The target is a bacterial TfoX/Sxy family protein.

Target sequence: MARDWLLEEMVREALGDTTGITEKAMFGGLCWLLDGHLLCAASQKGMMVRLGKGEDGWALAHPEIVTVTMGERTMPGWVRVPPGPSRDDDMLRRNLIDKAVTFVARLSSKPGLR

Starting binder, a nanobody numbered sequentially along its chain: QWQLVESGGGLVQAGGSLRLSCTASGFKLSNYENGWYRQTAGNEREWVAMIDTDDNTFYADSVKGRFTISRDNAKNTVYLQMNSLKPEDTAVYYCAALHFKPFGDSWGQGTPVTVSS

Predicted starting complex, target first:
């Protein structure tokens, strides 16, 4: 398991008082879920952040941020941030997490989920 | 009420293939993040694969390139296609639908897979 304990604490700080958060070991590190939906993850490879299809363009304009891939498949709406910027750019980390929470919160409003 | 039932496990030789199925009743599987986990005796459940509500798929490093998760919404079923099986893949396989209820995620009863060398 390639945990990045310092980055995990930084993600927890950025999440602050957000209710409905759980943590699970996934993606080679630690994953955060909001109301049961995948939100973001942290490992020695940096962060993976769920921004949503069509809502990731602002992040992808950043030169080091890329779309997550799994094998040959790209995963639109998921971005990867390398470990350097993930740890060192506090504003970027906070903005990414705030946008992810906004997107994922909309998923929780689906009929029959509550 | 809400149930997940796994099937498709069994005994197979190393290098072989199996397809696991997990059928939900009482709820629409596509409204949740769905995953496969596995467990050997004396150990905690290990995450294997996940499919999110946008149909993105994720895999543990130990199974990448060999396992494929998929979902058939018409059958309310999630699958795990397991190819190039190794003895290390021997475990009880569980499907899950992730949701935030006071009682946690929904889990099936498990389907045993044994891979002989």
């Amino acid at each position: 398991m390639a945990r990045d304990w310092l980055l995990e604490e930084m993600v927890r700080e950025a999440l602050g008082d957000t209710t409905g958060i759980t943590e699970k070991a996934m993606f080679g590190g630690l994953c955060w879920l909001l109301d049961g939906h995948l939100l973001c993850a942290a490992s020695q490879k940096g962060m993976m952040v769920r921004l949503g299809k069509g809502e990731d363009g602002w992040a992808l304009a950043h030169p080091e941020i890329v779309t997550v891939t799994m094998g040959e498949r790209t995963m639109p709406g998921w971005v990867r941030v390398p470990p350097g910027p993930s740890r060192d750019d506090d504003m970027l980390r906070r903005n990414l997490i705030d946008k992810a929470v906004t997107f994922v919160a909309r998923l929780s409003s689906k009929p029959g989920l509550r | 009420q809400w149930q997940l039932v796994e099937s498709g496990g069994g005994l197979v030789q190393a290098g072989g293939s199996l397809r696991l199925s997990c059928t939900a009743s009482g709820f629409k599987l596509s409204n949740y993040e769905n995953g496969w986990y596995r467990q050997t005796a004396g150990n905690e459940r290990e995450w294997v694969a996940m499919i999110d509500t946008d149909d993105n798929t994720f895999y543990a490093d130990s199974v990448k390139g060999r396992f494929t998760i998929s979902r058939d919404n018409a059958k309310n079923t999630v699958y795990l296609q397991m190819n190039s099986l190794k003895p290390e893949d021997t475990a009880v396989y569980y499907c899950a639908a992730l949701h935030f209820k006071p009682f946690g995620d929904s889990w099936g009863q498990g389907t045993p897979v044994t891979v002989s060398s």

All structures and binding effects described here are model predictions, and experiments might show something different.

## Step 1: Thr53Trp

When introduced into the starting binder, Thr53Trp is predicted to impair binding severely. In the binder's CDR2 loop, Thr53 forms a hydrogen bond with target Arg50. Tryptophan replaces its small hydroxyl-bearing side chain with a bulky ring system, and the variant cannot be placed reliably on the target. Lost hydrogen bonding and crowding are both plausible causes. The starting binder remains the parent, the best design so far and the basis for the next mutation.

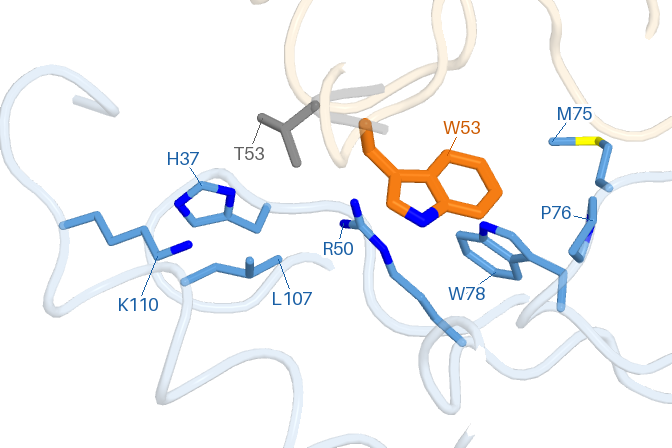
Thr53Trp is shown with the old side chain in gray, the new one in orange and target residues, including His37, Arg50 and Trp78, in blue. Throughout, dashed lines are the polar contacts of just the one model drawn; the text follows the consensus of the predictions, so the two can differ.

## Step 2: Phe58Trp

The Phe58Trp variant is predicted to be a weaker binder than the parent. Phe58, in CDR2, rests against a hydrophobic patch formed by target Phe27, Met48, Met70, Met75 and Trp78. Tryptophan is also aromatic, but it yields no dependable model of the complex. Its larger ring may fit the patch poorly, and Phe58 is retained.

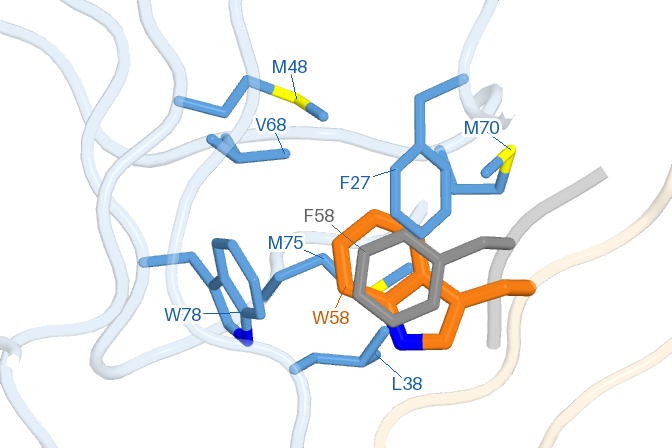
Phe58Trp is shown with target Phe27, Met48, Met70, Met75 and Trp78.

## Step 3: Phe58Arg

If the binder takes on Phe58Arg, its engagement with the target is expected to be greatly impaired. The mutation removes the phenyl ring from the target's methionine and aromatic cluster and supplies a flexible, charged side chain. The resulting binding geometry is uncertain, but burying a charge among these nonpolar groups would probably be costly. The parent is unchanged.

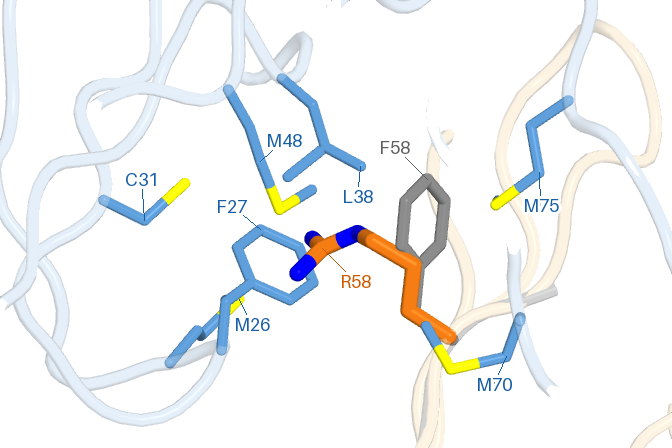
Phe58Arg is laid onto the parent's pose, near target Phe27, Met48, Met70 and Met75.

## Step 4: Phe100Gly

Phe100Gly is expected to strengthen the complex with the target. In the binder's CDR3 loop, Phe100 lies against target Gly20, Thr22 and Asp35, whereas glycine only grazes target Asp35 and Gly36. The prediction thus improves despite reduced contact. A hydrophobic ring may be ill suited to this polar surface, or glycine may allow a more favorable loop conformation. The mutation is carried forward.

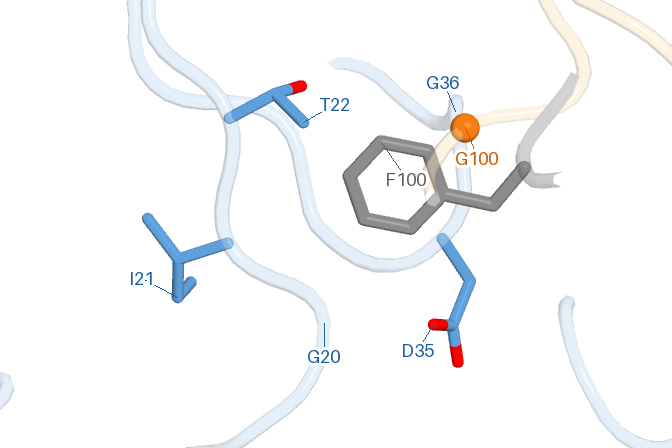
Phe100Gly is shown with target Gly20, Thr22, Asp35 and Gly36.

## Step 5: Thr57Ala

Introduced into the new parent, Thr57Ala improves predicted binding. Thr57, in CDR2, makes only marginal contact with target Met70, Arg73 and Met75, and alanine still brushes the methionines. The clearer change is nearby, where binder Tyr59 now settles against target Met70. Trimming the branched side chain may let this stretch of the binder sit better on the target. Thr57Ala joins Phe100Gly in the parent.

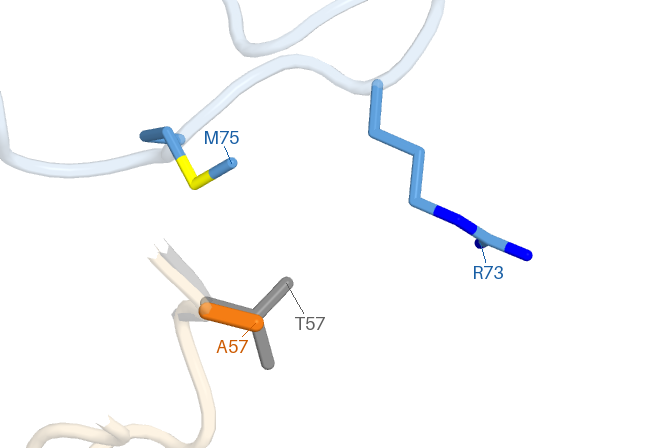
Thr57Ala is shown beside target Arg73 and Met75.

## Step 6: Glu33Ala

The Glu33Ala variant is computed to bind far more weakly than the parent. Glu33, in the binder's CDR1 loop, forms a salt bridge with target Arg50 and a hydrogen bond with target His37, while packing against His37 and the adjacent Leu38. Alanine has neither the charge nor the reach for these polar interactions, which probably explains why no reliable bound arrangement emerges. Glu33 is retained.

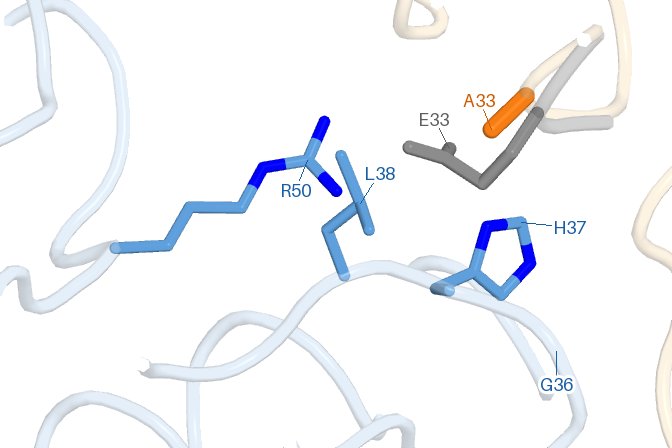
Glu33Ala is laid onto the parent's pose, near target His37, Leu38 and Arg50.

## Step 7: His99Tyr

With His99Tyr, the binder's engagement with the target is predicted to fall sharply. His99, in CDR3, lightly contacts target Asp35 and Gly36. Tyrosine instead lies against target Leu113, and target Lys110 gains packing from binder Tyr32 and a hydrogen bond from the backbone of binder Leu98. These added contacts do not explain the decline. The mutation is not kept.

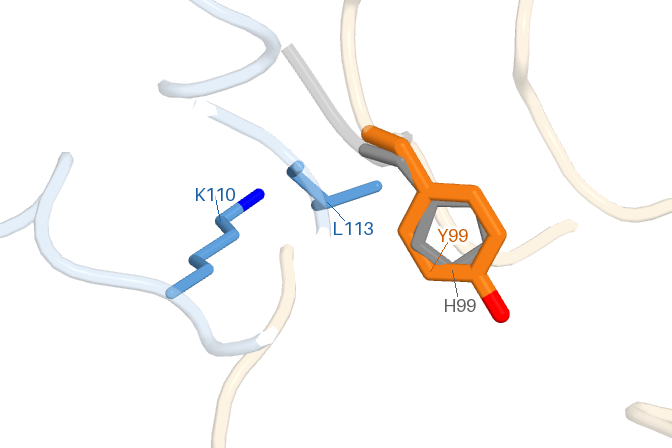
His99Tyr is shown with target Lys110 and Leu113.

## Step 8: Gly100Met

Gly100Met is expected to weaken the complex substantially. Glycine at this CDR3 position skims target Asp35 and Gly36, and methionine, despite its length, makes only a glancing contact with Asp35. Binder Leu98 gains packing against target Leu33, but this does not compensate. Methionine plausibly restricts the loop while finding no hydrophobic partner of its own. Gly100 stays.

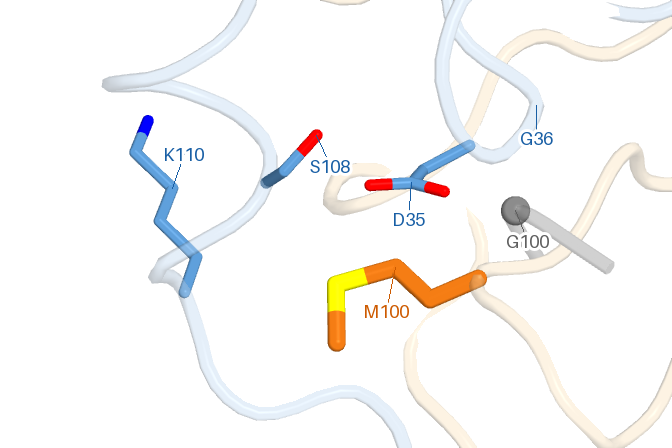
Gly100Met is shown with target Asp35, Gly36, Ser108 and Lys110.

## Step 9: Asp105Ser

When introduced into the parent, Asp105Ser greatly impairs predicted binding. Asp105, in CDR3, forms a salt bridge with target Lys24. Serine is polar but shorter and uncharged, and the variant's position on the target becomes uncertain. This suggests that the charge pair helps anchor CDR3 in a way a hydroxyl cannot. Asp105 is retained.

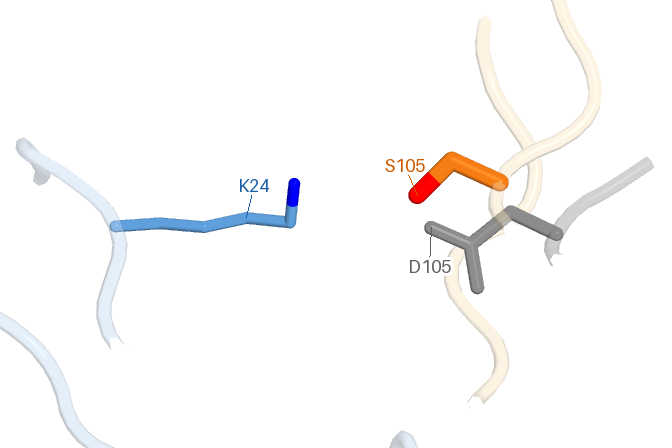
Asp105Ser is shown beside target Lys24.

## Step 10: Gly100Ser

The Gly100Ser variant is modelled as a weaker binder than the parent. Serine packs against target Asp35, which glycine scarcely reaches, but the closer contact brings no net benefit. The penalty is smaller than for methionine, consistent with a position where even a small polar side chain has a cost and a larger one costs more. The parent keeps glycine.

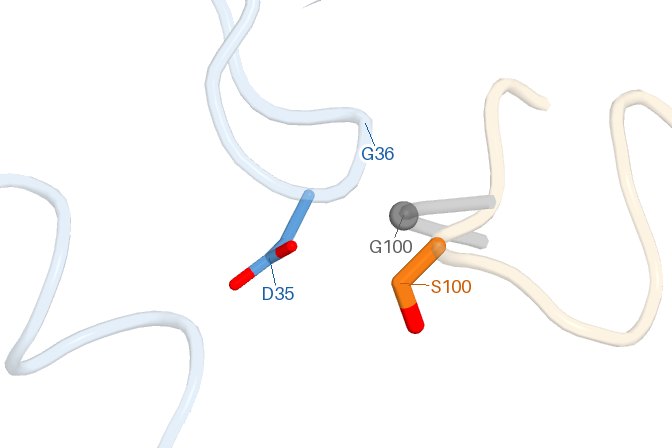
Gly100Ser is shown with target Asp35 and Gly36.

## Step 11: Gly100Phe

If the binder takes on Gly100Phe, its engagement is expected to be strongly impaired. This restores the starting residue, now in the presence of binder Ala57. The ring rests on target Gly20 and Asp35, and binder Leu98 regains contact with target Leu33, as it does with methionine. The direction agrees with step 4 and supports a preference for minimal bulk or backbone freedom here. Gly100 is again retained.

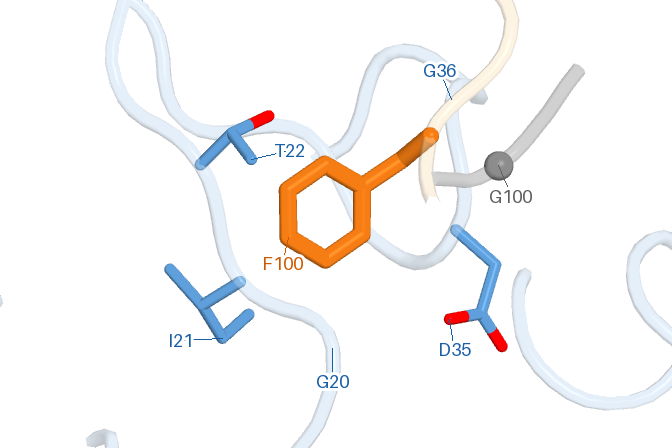
Gly100Phe is shown with target Gly20, Thr22, Asp35 and Gly36.

## Step 12: Phe58Val

Phe58Val is expected to weaken the complex markedly. In the current parent, Phe58 contacts target Phe27, Met48, Met70 and Trp78, whereas the valine variant has no convincing placement. Valine is hydrophobic, but its short, branched side chain probably cannot span the patch as a flat ring does. The mutation is discarded.

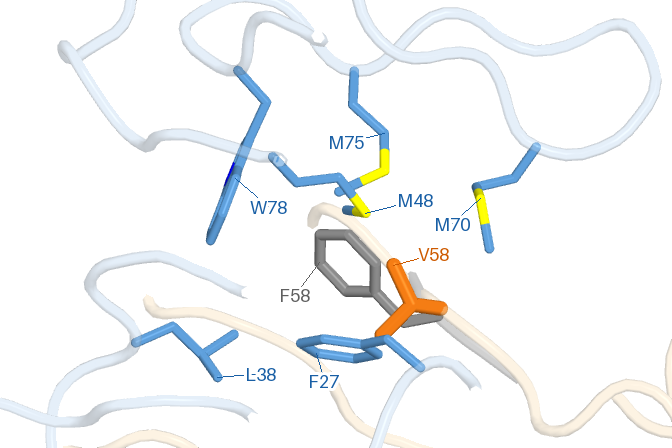
Phe58Val is shown with target Phe27, Met48, Met70 and Trp78.

## Step 13: Phe58Tyr

Introducing Phe58Tyr is predicted to impair binding severely. Tyrosine keeps the ring that sits against target Phe27, Met48, Met70 and Trp78 and adds only a hydroxyl, yet the complex can no longer be modelled with confidence. The patch may lack either room or a hydrogen-bonding partner for that group. Phe58 remains in the parent.

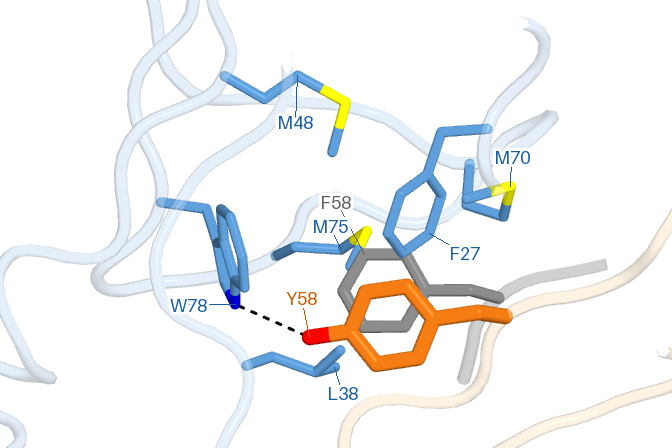
Phe58Tyr is shown with target Phe27, Leu38, Met48, Met70 and Trp78.

## Step 14: Tyr59Glu

The Tyr59Glu variant is predicted to be a much stronger binder than the parent. Tyr59, in CDR2, leans on target Met70, whereas glutamate forms a salt bridge with target Arg73. The backbone of binder Ala57 also gains a hydrogen bond to that arginine. Elsewhere, binder Met50 now packs against target Leu38 and binder Phe103 against target Pro111, while binder Lys64 loses its contact with target Met70.

A reasonable inference is that the new charge pair holds the target's Arg73 loop against CDR2, although the share due to each contact is unknown. Tyr59Glu is carried forward with Thr57Ala and Phe100Gly.

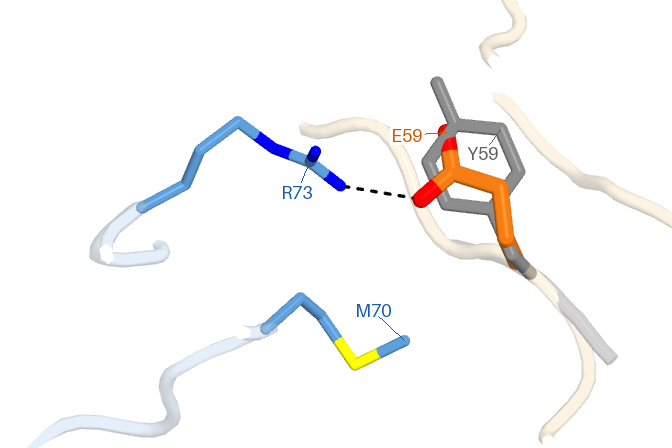
Tyr59Glu is shown beside target Met70 and Arg73.

## Step 15: Asn56Asp

If the binder acquires Asn56Asp, its engagement is expected to be impaired. Asn56, in CDR2, packs against target Met75 and hydrogen-bonds to the backbone of target Pro76. Aspartate keeps the packing and trades the hydrogen bond for a salt bridge with target Lys53, while binder Phe58 loses contact with target Met75. A charge beside this hydrophobic patch may cost more than the salt bridge returns. Asn56 is retained.

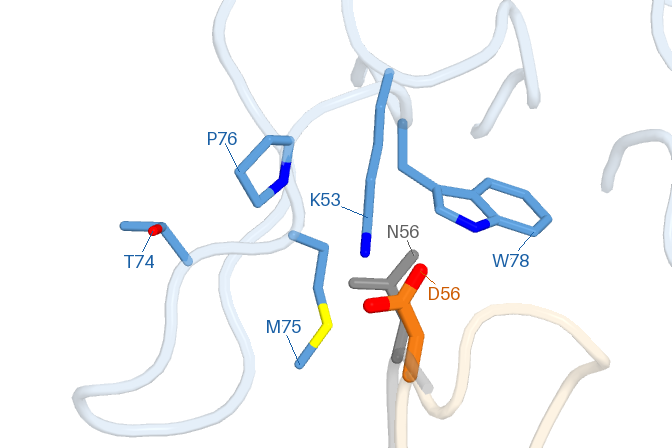
Asn56Asp is shown with target Lys53, Met75 and Pro76.

## Step 16: Phe58Gly

Phe58Gly is expected to weaken the complex greatly. The ring's packing against target Phe27, Met48, Met70, Met75 and Trp78 gives way to faint contact with target Met70 and Arg73. Other interactions appear: binder Met50 meets target Phe27, the backbone of binder Asp54 hydrogen-bonds to target Lys53, and binder Asp61 forms a salt bridge with target Lys45. They apparently cannot offset the vacated patch, and the parent is unchanged.

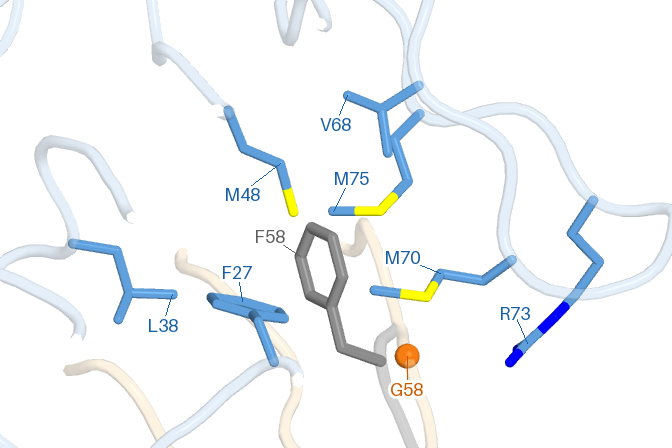
Phe58Gly is shown with target Phe27, Met48, Met70, Arg73 and Met75.

## Step 17: Glu33Ile

When placed in the parent, Glu33Ile sharply reduces predicted binding. Isoleucine packs against target Leu33 and Leu38 but lacks glutamate's polar bonds to target His37 and Arg50, and the binder shifts. Binder Asp52 loses its packing on target Arg50 and its hydrogen bond to target Trp78, and binder Thr53 no longer bonds to that arginine.

In exchange, binder Tyr37 hydrogen-bonds to the backbone of target Ala25, and binder Met50 and Asp52 contact target Phe27 and Leu38, respectively. Together with the alanine result, this suggests that binder Glu33 helps align CDR2 with target Arg50. Glutamate is kept.

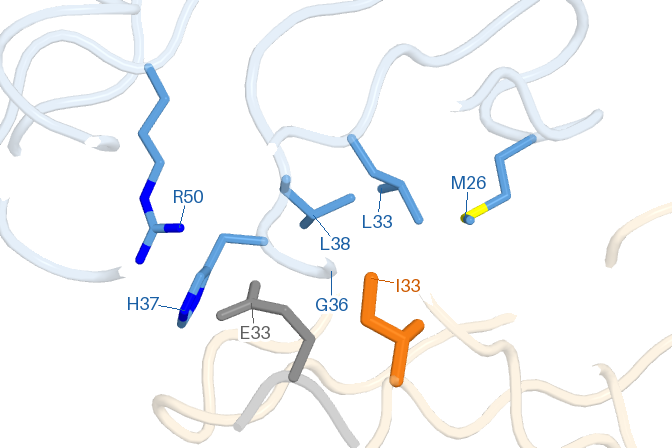
Glu33Ile is shown with target Leu33, His37, Leu38 and Arg50.

## Step 18: Asn56Leu

The Asn56Leu variant is predicted to bind about as well as the parent. Leucine gives up the hydrogen bond to the target Pro76 backbone but packs against both target Met75 and Pro76. Nonpolar contact may replace that bond, which would fit the idea that aspartate's penalty comes from its charge. With no clear gain, the parent keeps Asn56.

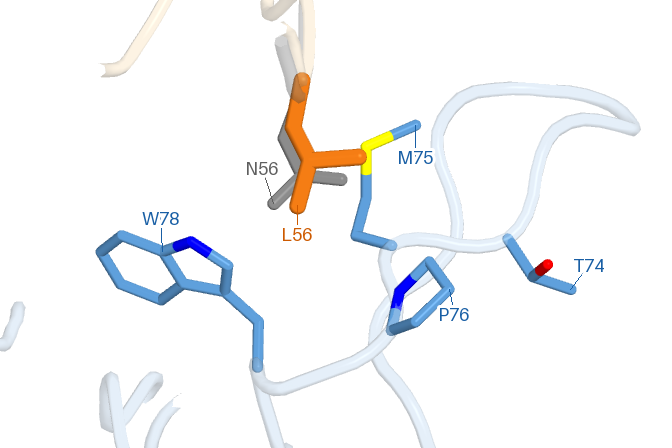
Asn56Leu is shown with target Thr74, Met75, Pro76 and Trp78.

## Final design and target preferences

The best design of the series carries Thr57Ala+Tyr59Glu+Phe100Gly and is predicted to bind far better than the starting binder.

Final sequence: QWQLVESGGGLVQAGGSLRLSCTASGFKLSNYENGWYRQTAGNEREWVAMIDTDDNAFEADSVKGRFTISRDNAKNTVYLQMNSLKPEDTAVYYCAALHGKPFGDSWGQGTPVTVSS

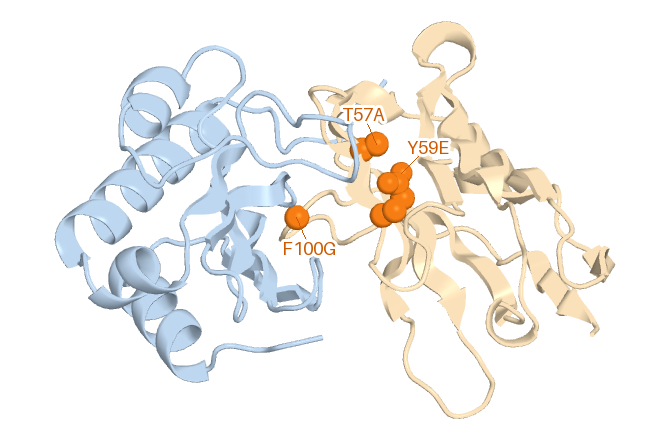
The final complex is shown with the target in pale blue, the binder in pale orange and the side chains that differ from the start as orange spheres.

The predictions favor a closely fitted hydrophobic contact supported by acidic side chains. Binder position 58 calls for phenylalanine against target Phe27, Met48, Met70, Met75 and Trp78. Tryptophan fares worse there, and tyrosine, valine, arginine and glycine far worse. Binder Trp47 and Met50 add nonpolar contact around target Met26, although neither is varied here.

The favored acidic residues face the target's basic ones: binder Glu33 pairs with target Arg50, binder Glu59 with target Arg73, and binder Asp105 with target Lys24. Binder Asp52 and Asp54, also unvaried, complete the network around target Arg50 along with binder Thr53, where the small hydrogen-bonding side chain is much preferred to tryptophan.

Elsewhere on the binder, the predictions favor glycine at position 100, alanine over threonine at 57, histidine over tyrosine at 99, and an uncharged asparagine or leucine at 56. They argue against adding bulk at 53, 99 or 100, removing the acid at 33 or 105, or introducing one at 56, even when the change creates new contacts.